Variants of a minibinder against a DUF4313 domain-containing protein

The target was a DUF4313 domain-containing protein, or one domain of it. Its binding site comprised several strands and their adjoining loops.

Target sequence: MALLEVKTSYATYTDCTLRVGQYQMDGSIAVEIFSRREGPVARITVCLCDSALAENEAYVDTNNCPWVVDFLEAKGLAKSTGRTKRSGYCVYPSMKFDREKMAEFEGGC

Starting binder, 89 residues: MDKSLKKIFRELKKGLKKYPDLKSMRKAIEVGEEIEKEGKEVPSKKLLREALEYIEEILEYLENIDDPDLEFRFAFSRFRAYLVAKIKQ

Backbone model:
């Protein structure tokens, strides 16, 4: 298991792992980042109840995590799809996640 | 009050609805009101440290209950990181 360096808006964590789950409402993946030392860092996905998402596609939470698209692309964990969805006053982009690359950083089992 | 503090204040109010008996939520909201009343561009370190103390109490509570709302754990962890960064500035 490898560790991720994550630079958020407020802190840099050098010891992060991923936790991957699934939203019950639309079956899309839920991706969470934990620091081994600091605990929960971010849930980087949002569930917008969109059953049209492709496999391993999810909307990412650019509202709370403005760093997230650049982070995911730089680490090779996901690529932008070009799709967006509005929820309230926010517009969220979707990304296609690479589950094999993500598995290198999944911890907690 | 800056944009990040306003978001955190909003999350504290949501948290109070979910956990109405958690005094640390109410106390953190009161500190946010004092920061706004103070009106400084950079809040005093004393008020920031006081808010951080209550946020750490909230996080400890959520770590020790049987089915914590993970959305609040992530939100308050973000708030904690913000406060730590502001105190160091």
């Amino acid at each position: 298991m490898a560790l991720l360096e994550v630079k958020t808006s407020y802190a840099t964590y050098t010891d992060c792992t991923l936790r991957v789950g699934q939203y019950q409402m639309d079956g899309s993946i839920a991706v969470e980042i934990f620091s081994r030392r600091e605990g929960p860092v971010a849930r980087i996905t949002v569930c917008l109840c969109d059953s049209a998402l492709a496999e391993n596609e999810a909307y990412v939470d650019t509202n709370n995590c403005p760093w997230v698209v650049d982070f995911l692309e730089a680490k090779g964990l996901a690529k932008s799809t070009g799709r967006t969805k509005r929820s309230g006053y926010c517009v969220y982009p979707s990304m296609k996640f690479d589950r094999e690359k993500m598995a290198e950083f999944e911890g907690g089992c | 009050m800056d944009k990040s503090l306003k978001k955190i204040f909003r999350e504290l109010k949501k948290g109070l609805k979910k956990y109405p008996d958690l005094k640390s939520m109410r106390k953190a909201i009161e500190v946010g009101e004092e920061i706004e009343k103070e009106g400084k561009e950079v809040p005093s370190k004393k008020l920031l440290r006081e808010a951080l103390e209550y946020i750490e109490e909230i996080l400890e509570y959520l770590e020790n209950i049987d089915d914590p709302d993970l959305e609040f754990r992530f939100a308050f962890s973000r708030f904690r990181a913000y406060l730590v960064a502001k105190i160091k500035q």

On the target, the strands supplied A11, Y13, R19, E32, I33, F34 and the stretch from P40 to R43, and the loops supplied Y10, E38, G39 and N64. The starting binder met this surface mainly through helix 4. All structures and binding outcomes described here were computed, not measured. Each round changed the parent sequence, meaning the best design up to that point, and was compared with it. Changed residues were always the binder's and lay in helix 4 unless stated otherwise.

1. The first round examined A81W and Y82W. A81 had grazed target Y10, A11 and Y13, and Y82 had rested against target Y10. Predicted binding was greatly diminished, and the parent was kept. The variant could not be placed reliably on the target. Two adjacent indole rings may have been too bulky, although their effects were not separated.

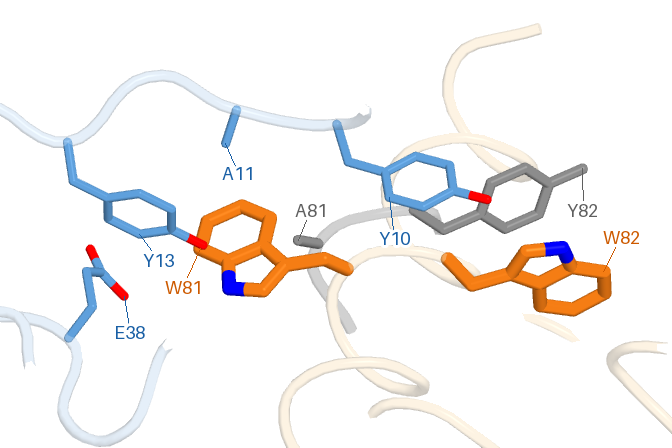
Changes A81W and Y82W, with old side chains in gray, new ones in orange, and target Y10, A11, Y13 and E38 in blue. Here and below, any dashes link polar atoms that lie close in one sampled model; the description keeps to bonds found in a majority of the models.

2. L70R, E71D and V84K were made together. L70 had lightly touched target E32 and R43, E71 had formed a salt bridge with target R43, and V84 had lacked a steady partner. The binder was now predicted to bind more readily, and it became the parent. R70 and K84 formed salt bridges with target E32 and E38, respectively, while D71 retained the bridge to target R43. Pairing with the two glutamates plausibly helped, but no single change could be credited.

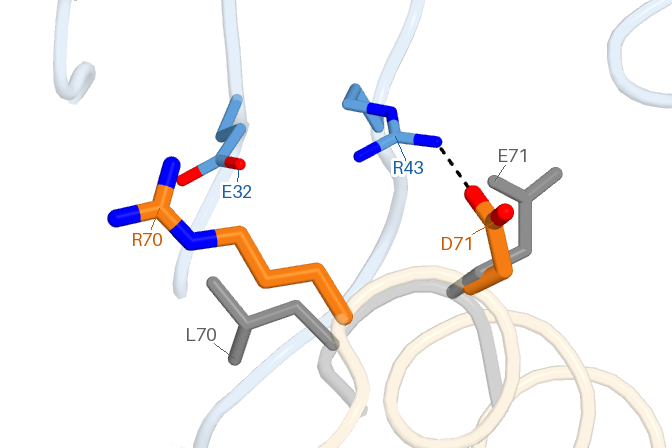
L70R and E71D beside target E32 and R43.

3. This round combined S4G in helix 1 with S77R and Y82F. S4 had hydrogen-bonded to target Y10, against which Y82 packed, and S77 had lain against target P40 and hydrogen-bonded to its backbone. Modelled binding dropped sharply, and the changes were discarded. No dependable bound arrangement emerged. Crowding by the long arginine was one possible cause, as was loosening of helix 1 by glycine.

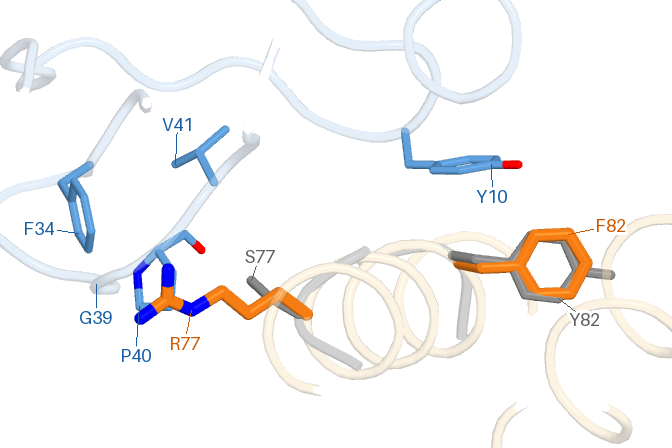
S77R and Y82F, laid onto the parent's pose, with target Y10, F34, G39, P40 and V41.

4. K7E in helix 1 accompanied R80K and Y82R. K7 had brushed target N63 and N64, R80 had hydrogen-bonded to the backbone of target E38, and Y82 had contacted target Y10. With these changes in the sequence, computed affinity was far lower, so the parent stood. E7 had no steady partner, K80 formed a salt bridge with target E38, and R82 packed against and hydrogen-bonded to target Y10. Binder S4 and R78 lost their contacts with that tyrosine, which may have contributed.

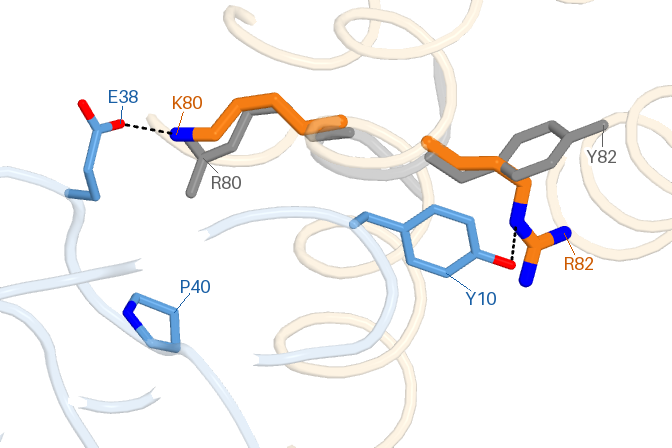
R80K and Y82R with target Y10, E38 and P40.

5. S77A removed the hydroxyl from a serine that had packed against target P40 and hydrogen-bonded to its backbone. According to the model, this enhanced recognition of the target, and A77 was carried forward. Alanine still lay against the proline. Binder E63 and R73 gained packing with target P40 and F34, respectively, although R73 also neared target R19 and S4 lost its hydrogen bond. A small nonpolar group probably allowed a closer fit, outweighing the lost hydrogen bonds.

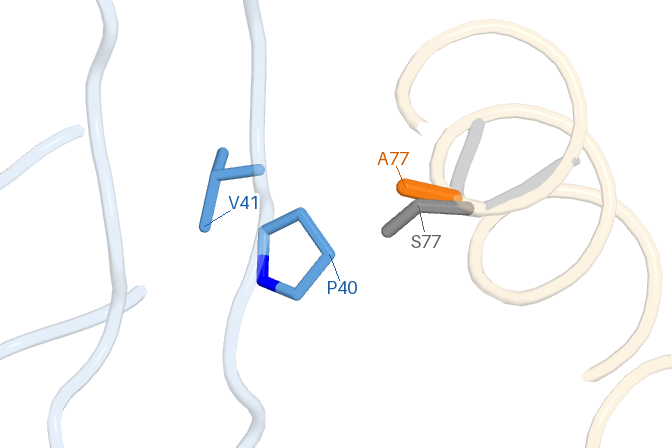
S77A next to target P40 and V41.

6. R73M replaced an arginine that had packed against target F34 and P40 while lying near the positive charge of target R19. Relative to the parent sequence, the variant showed a gain in predicted affinity and was adopted. M73 kept the contact with target P40. Methionine probably preserved useful nonpolar packing without the repulsion, although binder R70 now approached target R19.

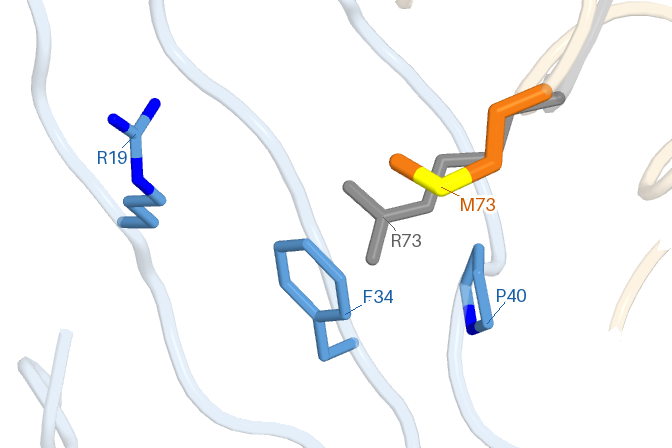
R73M with target R19, F34 and P40.

7. R80Y was examined next. In this parent, R80 had packed against target E38, formed a salt bridge with it, and hydrogen-bonded to the target backbone at E38 and P40. Predicted binding was diminished, and arginine was retained. Y80 only grazed target E38, and a hydrogen bond between binder K7 and target N64 disappeared. A rigid, neutral ring presumably could not replace the charge and hydrogen-bond donors of the guanidinium group.

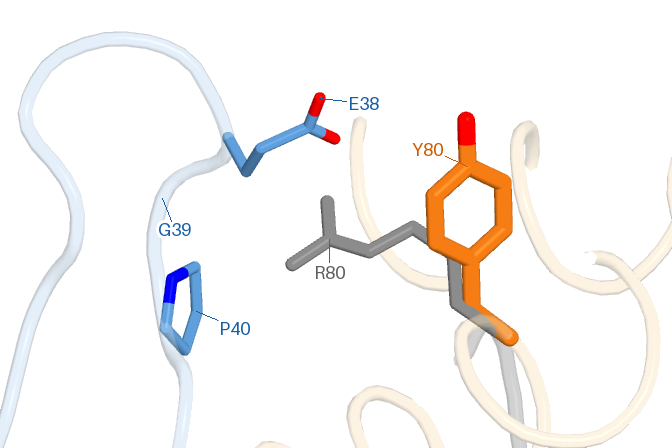
R80Y beside target E38, G39 and P40.

8. R78A shortened a side chain that had rested against target N64. The resulting binder was expected to bind less readily and was set aside. A78 made only marginal contact with target Y10, suggesting that a methyl group was too short to cover the loop surface that arginine had reached.

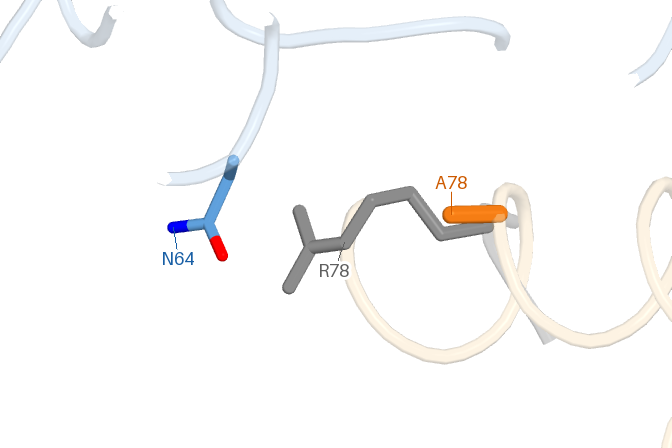
R78A with target N64.

9. R78I, R80D and Y82L were introduced together. R78 had contacted target N64, R80 had engaged target E38 and P40, and Y82 had lain against target Y10. Computed binding fell steeply, leaving the parent in place. No reliable complex was obtained. Aspartate near target E38 would be expected to repel it, but the other two changes could also have contributed.

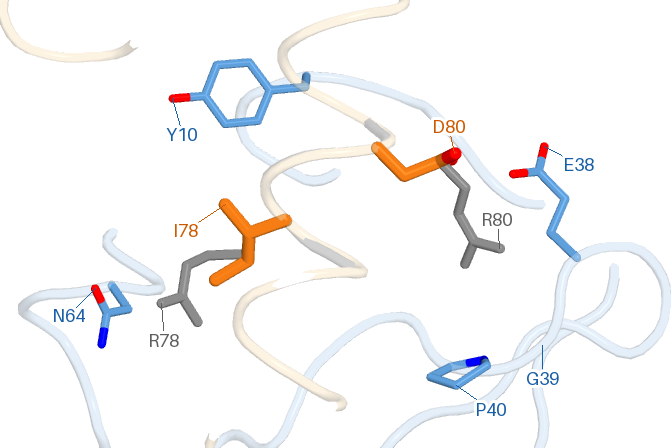
R78I and R80D, superimposed on the parent's pose, with target Y10, E38, G39, P40 and N64.

10. R80P replaced the arginine that had paired with target E38 and hydrogen-bonded to the target backbone at E38 and P40. Once proline was present, predicted affinity was much lower, and the change was rejected. P80 had no steady target contact, and binder K7 lost its bond to target N64. Besides removing the arginine's interactions, proline may have distorted helix 4, since it cannot donate a backbone hydrogen bond.

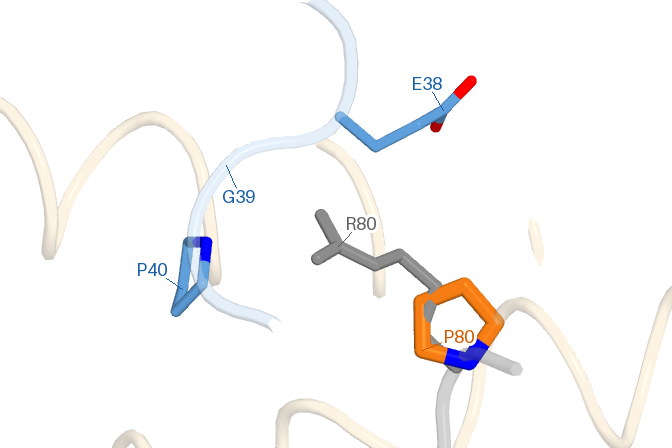
R80P with target E38, G39 and P40.

11. E63V in helix 3 was paired with F74H. E63 had touched target P40, while F74 had packed across target E32, F34, P40, V41, A42 and R43. In the model, the pair severely impaired recognition, and the parent was kept. V63 still touched the proline. H74 hydrogen-bonded to target E32 and the backbone of target A42 and R43, but no longer packed against target F34 or V41. Lost nonpolar contact was a plausible cause, though this round did not separate the changes.

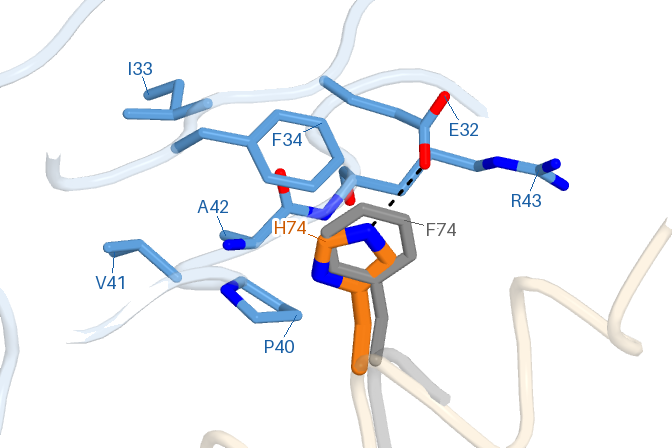
F74H among target E32, I33, F34 and P40 to R43.

12. This round combined R80W and Y82S. R80 had held target E38 and the backbone of target P40, and Y82 had packed against target Y10. Compared with the parent sequence, the variant lost predicted affinity and was not retained. W80 and S82 still lay against target E38 and Y10, respectively. However, the polar bonds at position 80 were gone, as were K84's salt bridge and K7's hydrogen bond, and packing apparently did not compensate.

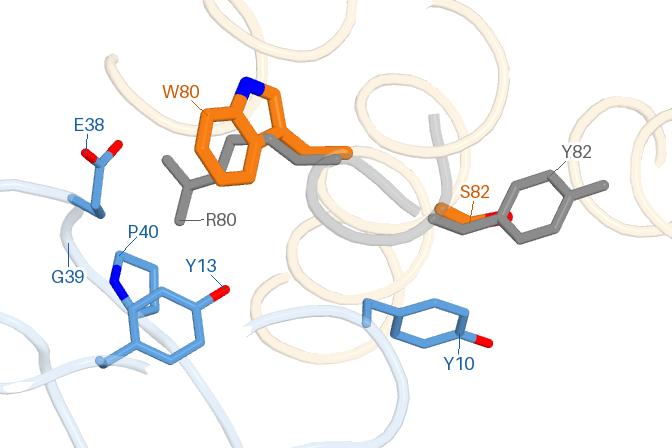
R80W and Y82S with target Y10, Y13, E38, G39 and P40.

13. A77T was examined at the alanine that lay against target P40 and V41. Modelled binding was greatly diminished, so alanine stayed. T77 touched the same residues, but binder R80 lost its hydrogen bond to the backbone of target P40. The branched side chain probably propped the helix away from the target, consistent with the earlier preference for alanine over serine.

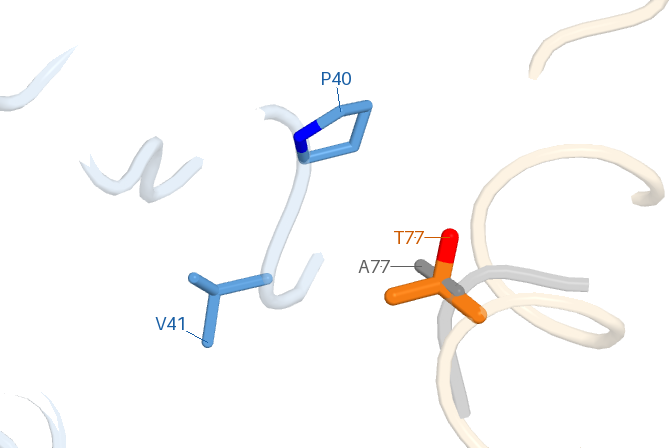
A77T beside target P40 and V41.

14. S4I in helix 1 was combined with E63V in helix 3. S4 had only grazed target Y10, and E63 had rested on target P40. The binder was predicted to bind more readily, and both changes entered the parent sequence. I4 and V63 made the same contacts as their predecessors, so the contacts did not explain the gain or show which change produced it.

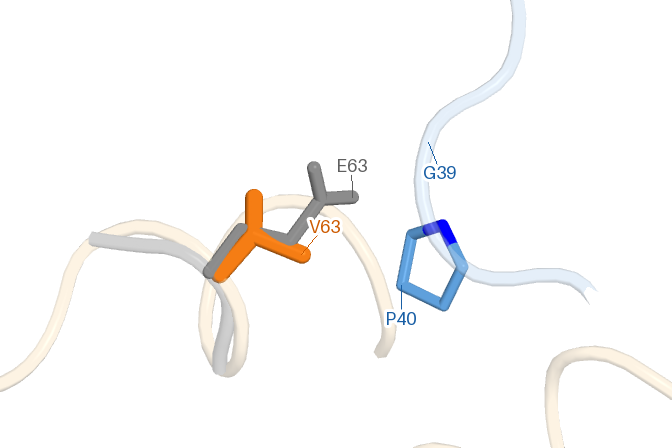
E63V with target G39 and P40.

15. A77L and R80A were made together. A77 had packed against target P40 and V41, while R80 had lain along target E38 and hydrogen-bonded to the target backbone at E38 and P40. Predicted binding dropped sharply, and neither change was kept. The variant had no trustworthy placement. Earlier rounds suggested that both added bulk at position 77 and loss of the arginine could have been responsible.

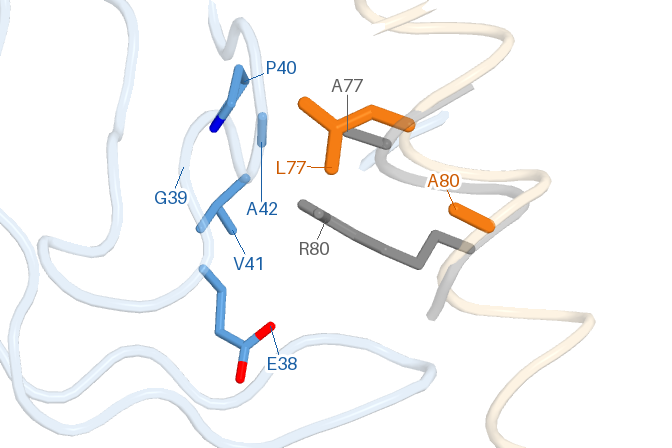
A77L and R80A, laid onto the parent's pose, with target E38 to A42.

16. R70K replaced an arginine that had formed a salt bridge with target E32 while close to the like charges of target R19 and R43. With lysine in the sequence, computed affinity was essentially unchanged, and the parent was retained. K70 kept the salt bridge and packed against target R43. Either positive side chain therefore appeared adequate here.

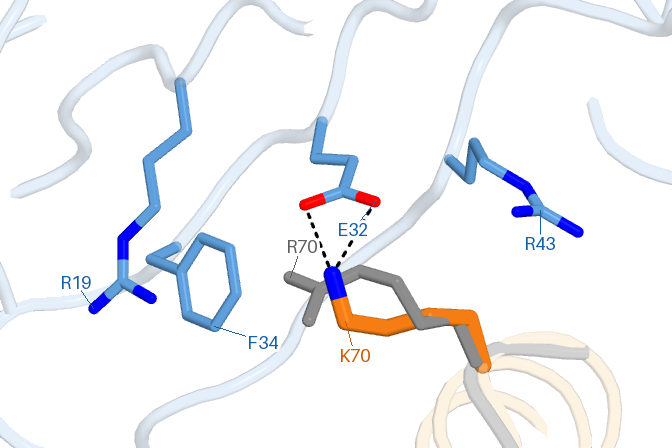
R70K with target R19, E32, F34 and R43.

17. F74H was tested alone, replacing the ring that had spanned target E32, F34 and P40 to R43. The model indicated strongly impaired recognition, and phenylalanine was kept. H74 hydrogen-bonded to target E32 but again lost contact with target F34 and V41. The smaller, more polar ring probably covered this patch poorly, which could also account for round 11.

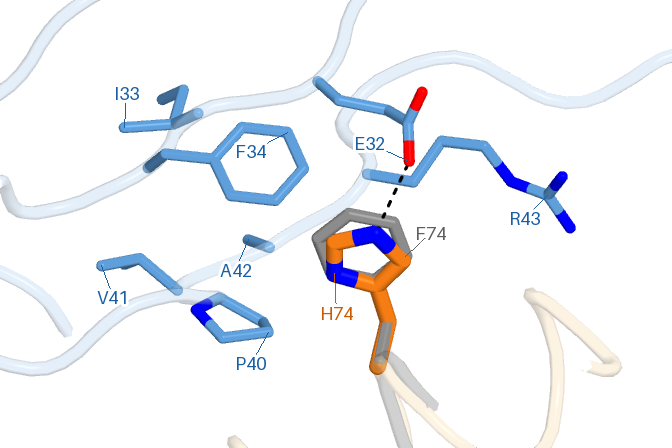
F74H with target E32, I33, F34 and P40 to R43.

The best design came from round 14. It carried S4I, E63V, L70R, E71D, R73M, S77A and V84K, had a confidently modelled interface, and was predicted to bind far better than the starting binder.

Final sequence: MDKILKKIFRELKKGLKKYPDLKSMRKAIEVGEEIEKEGKEVPSKKLLREALEYIEEILEYLVNIDDPDRDFMFAFARFRAYLKAKIKQ

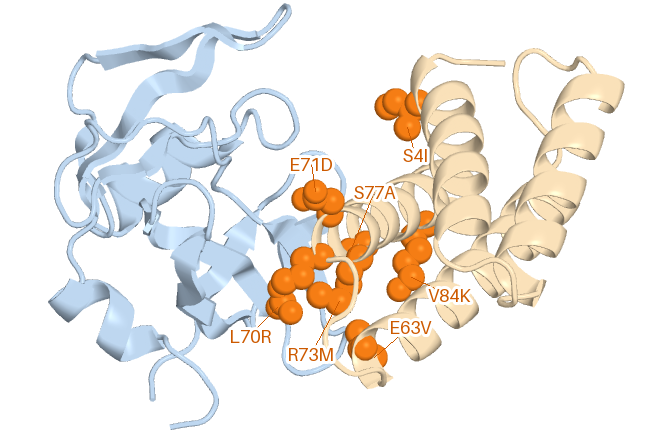
The whole final complex, with the target in pale blue, the binder in pale orange, and side chains that differ from the start as orange spheres.

Overall, the predictions favored a helix with a close nonpolar fit around target P40. On the binder, this meant phenylalanine at 74, alanine at 77 and uncharged methionine at 73, with valine at 63 supported only as part of a pair. Around this center they favored complementary charges: arginine or lysine at 70 for target E32, an acidic residue at 71 for target R43, and lysine at 84 for target E38. Arginine, which hydrogen-bonded to the target backbone, was preferred at 80. Binder R78, A81 and Y82 covered the loop surface at target Y10 and N64, although positions 81 and 82 were never varied alone. The predictions disfavored histidine at 74, side chains larger than alanine at 77, shortening R78 to alanine, paired tryptophans at 81 and 82, and every variant tried that replaced R80.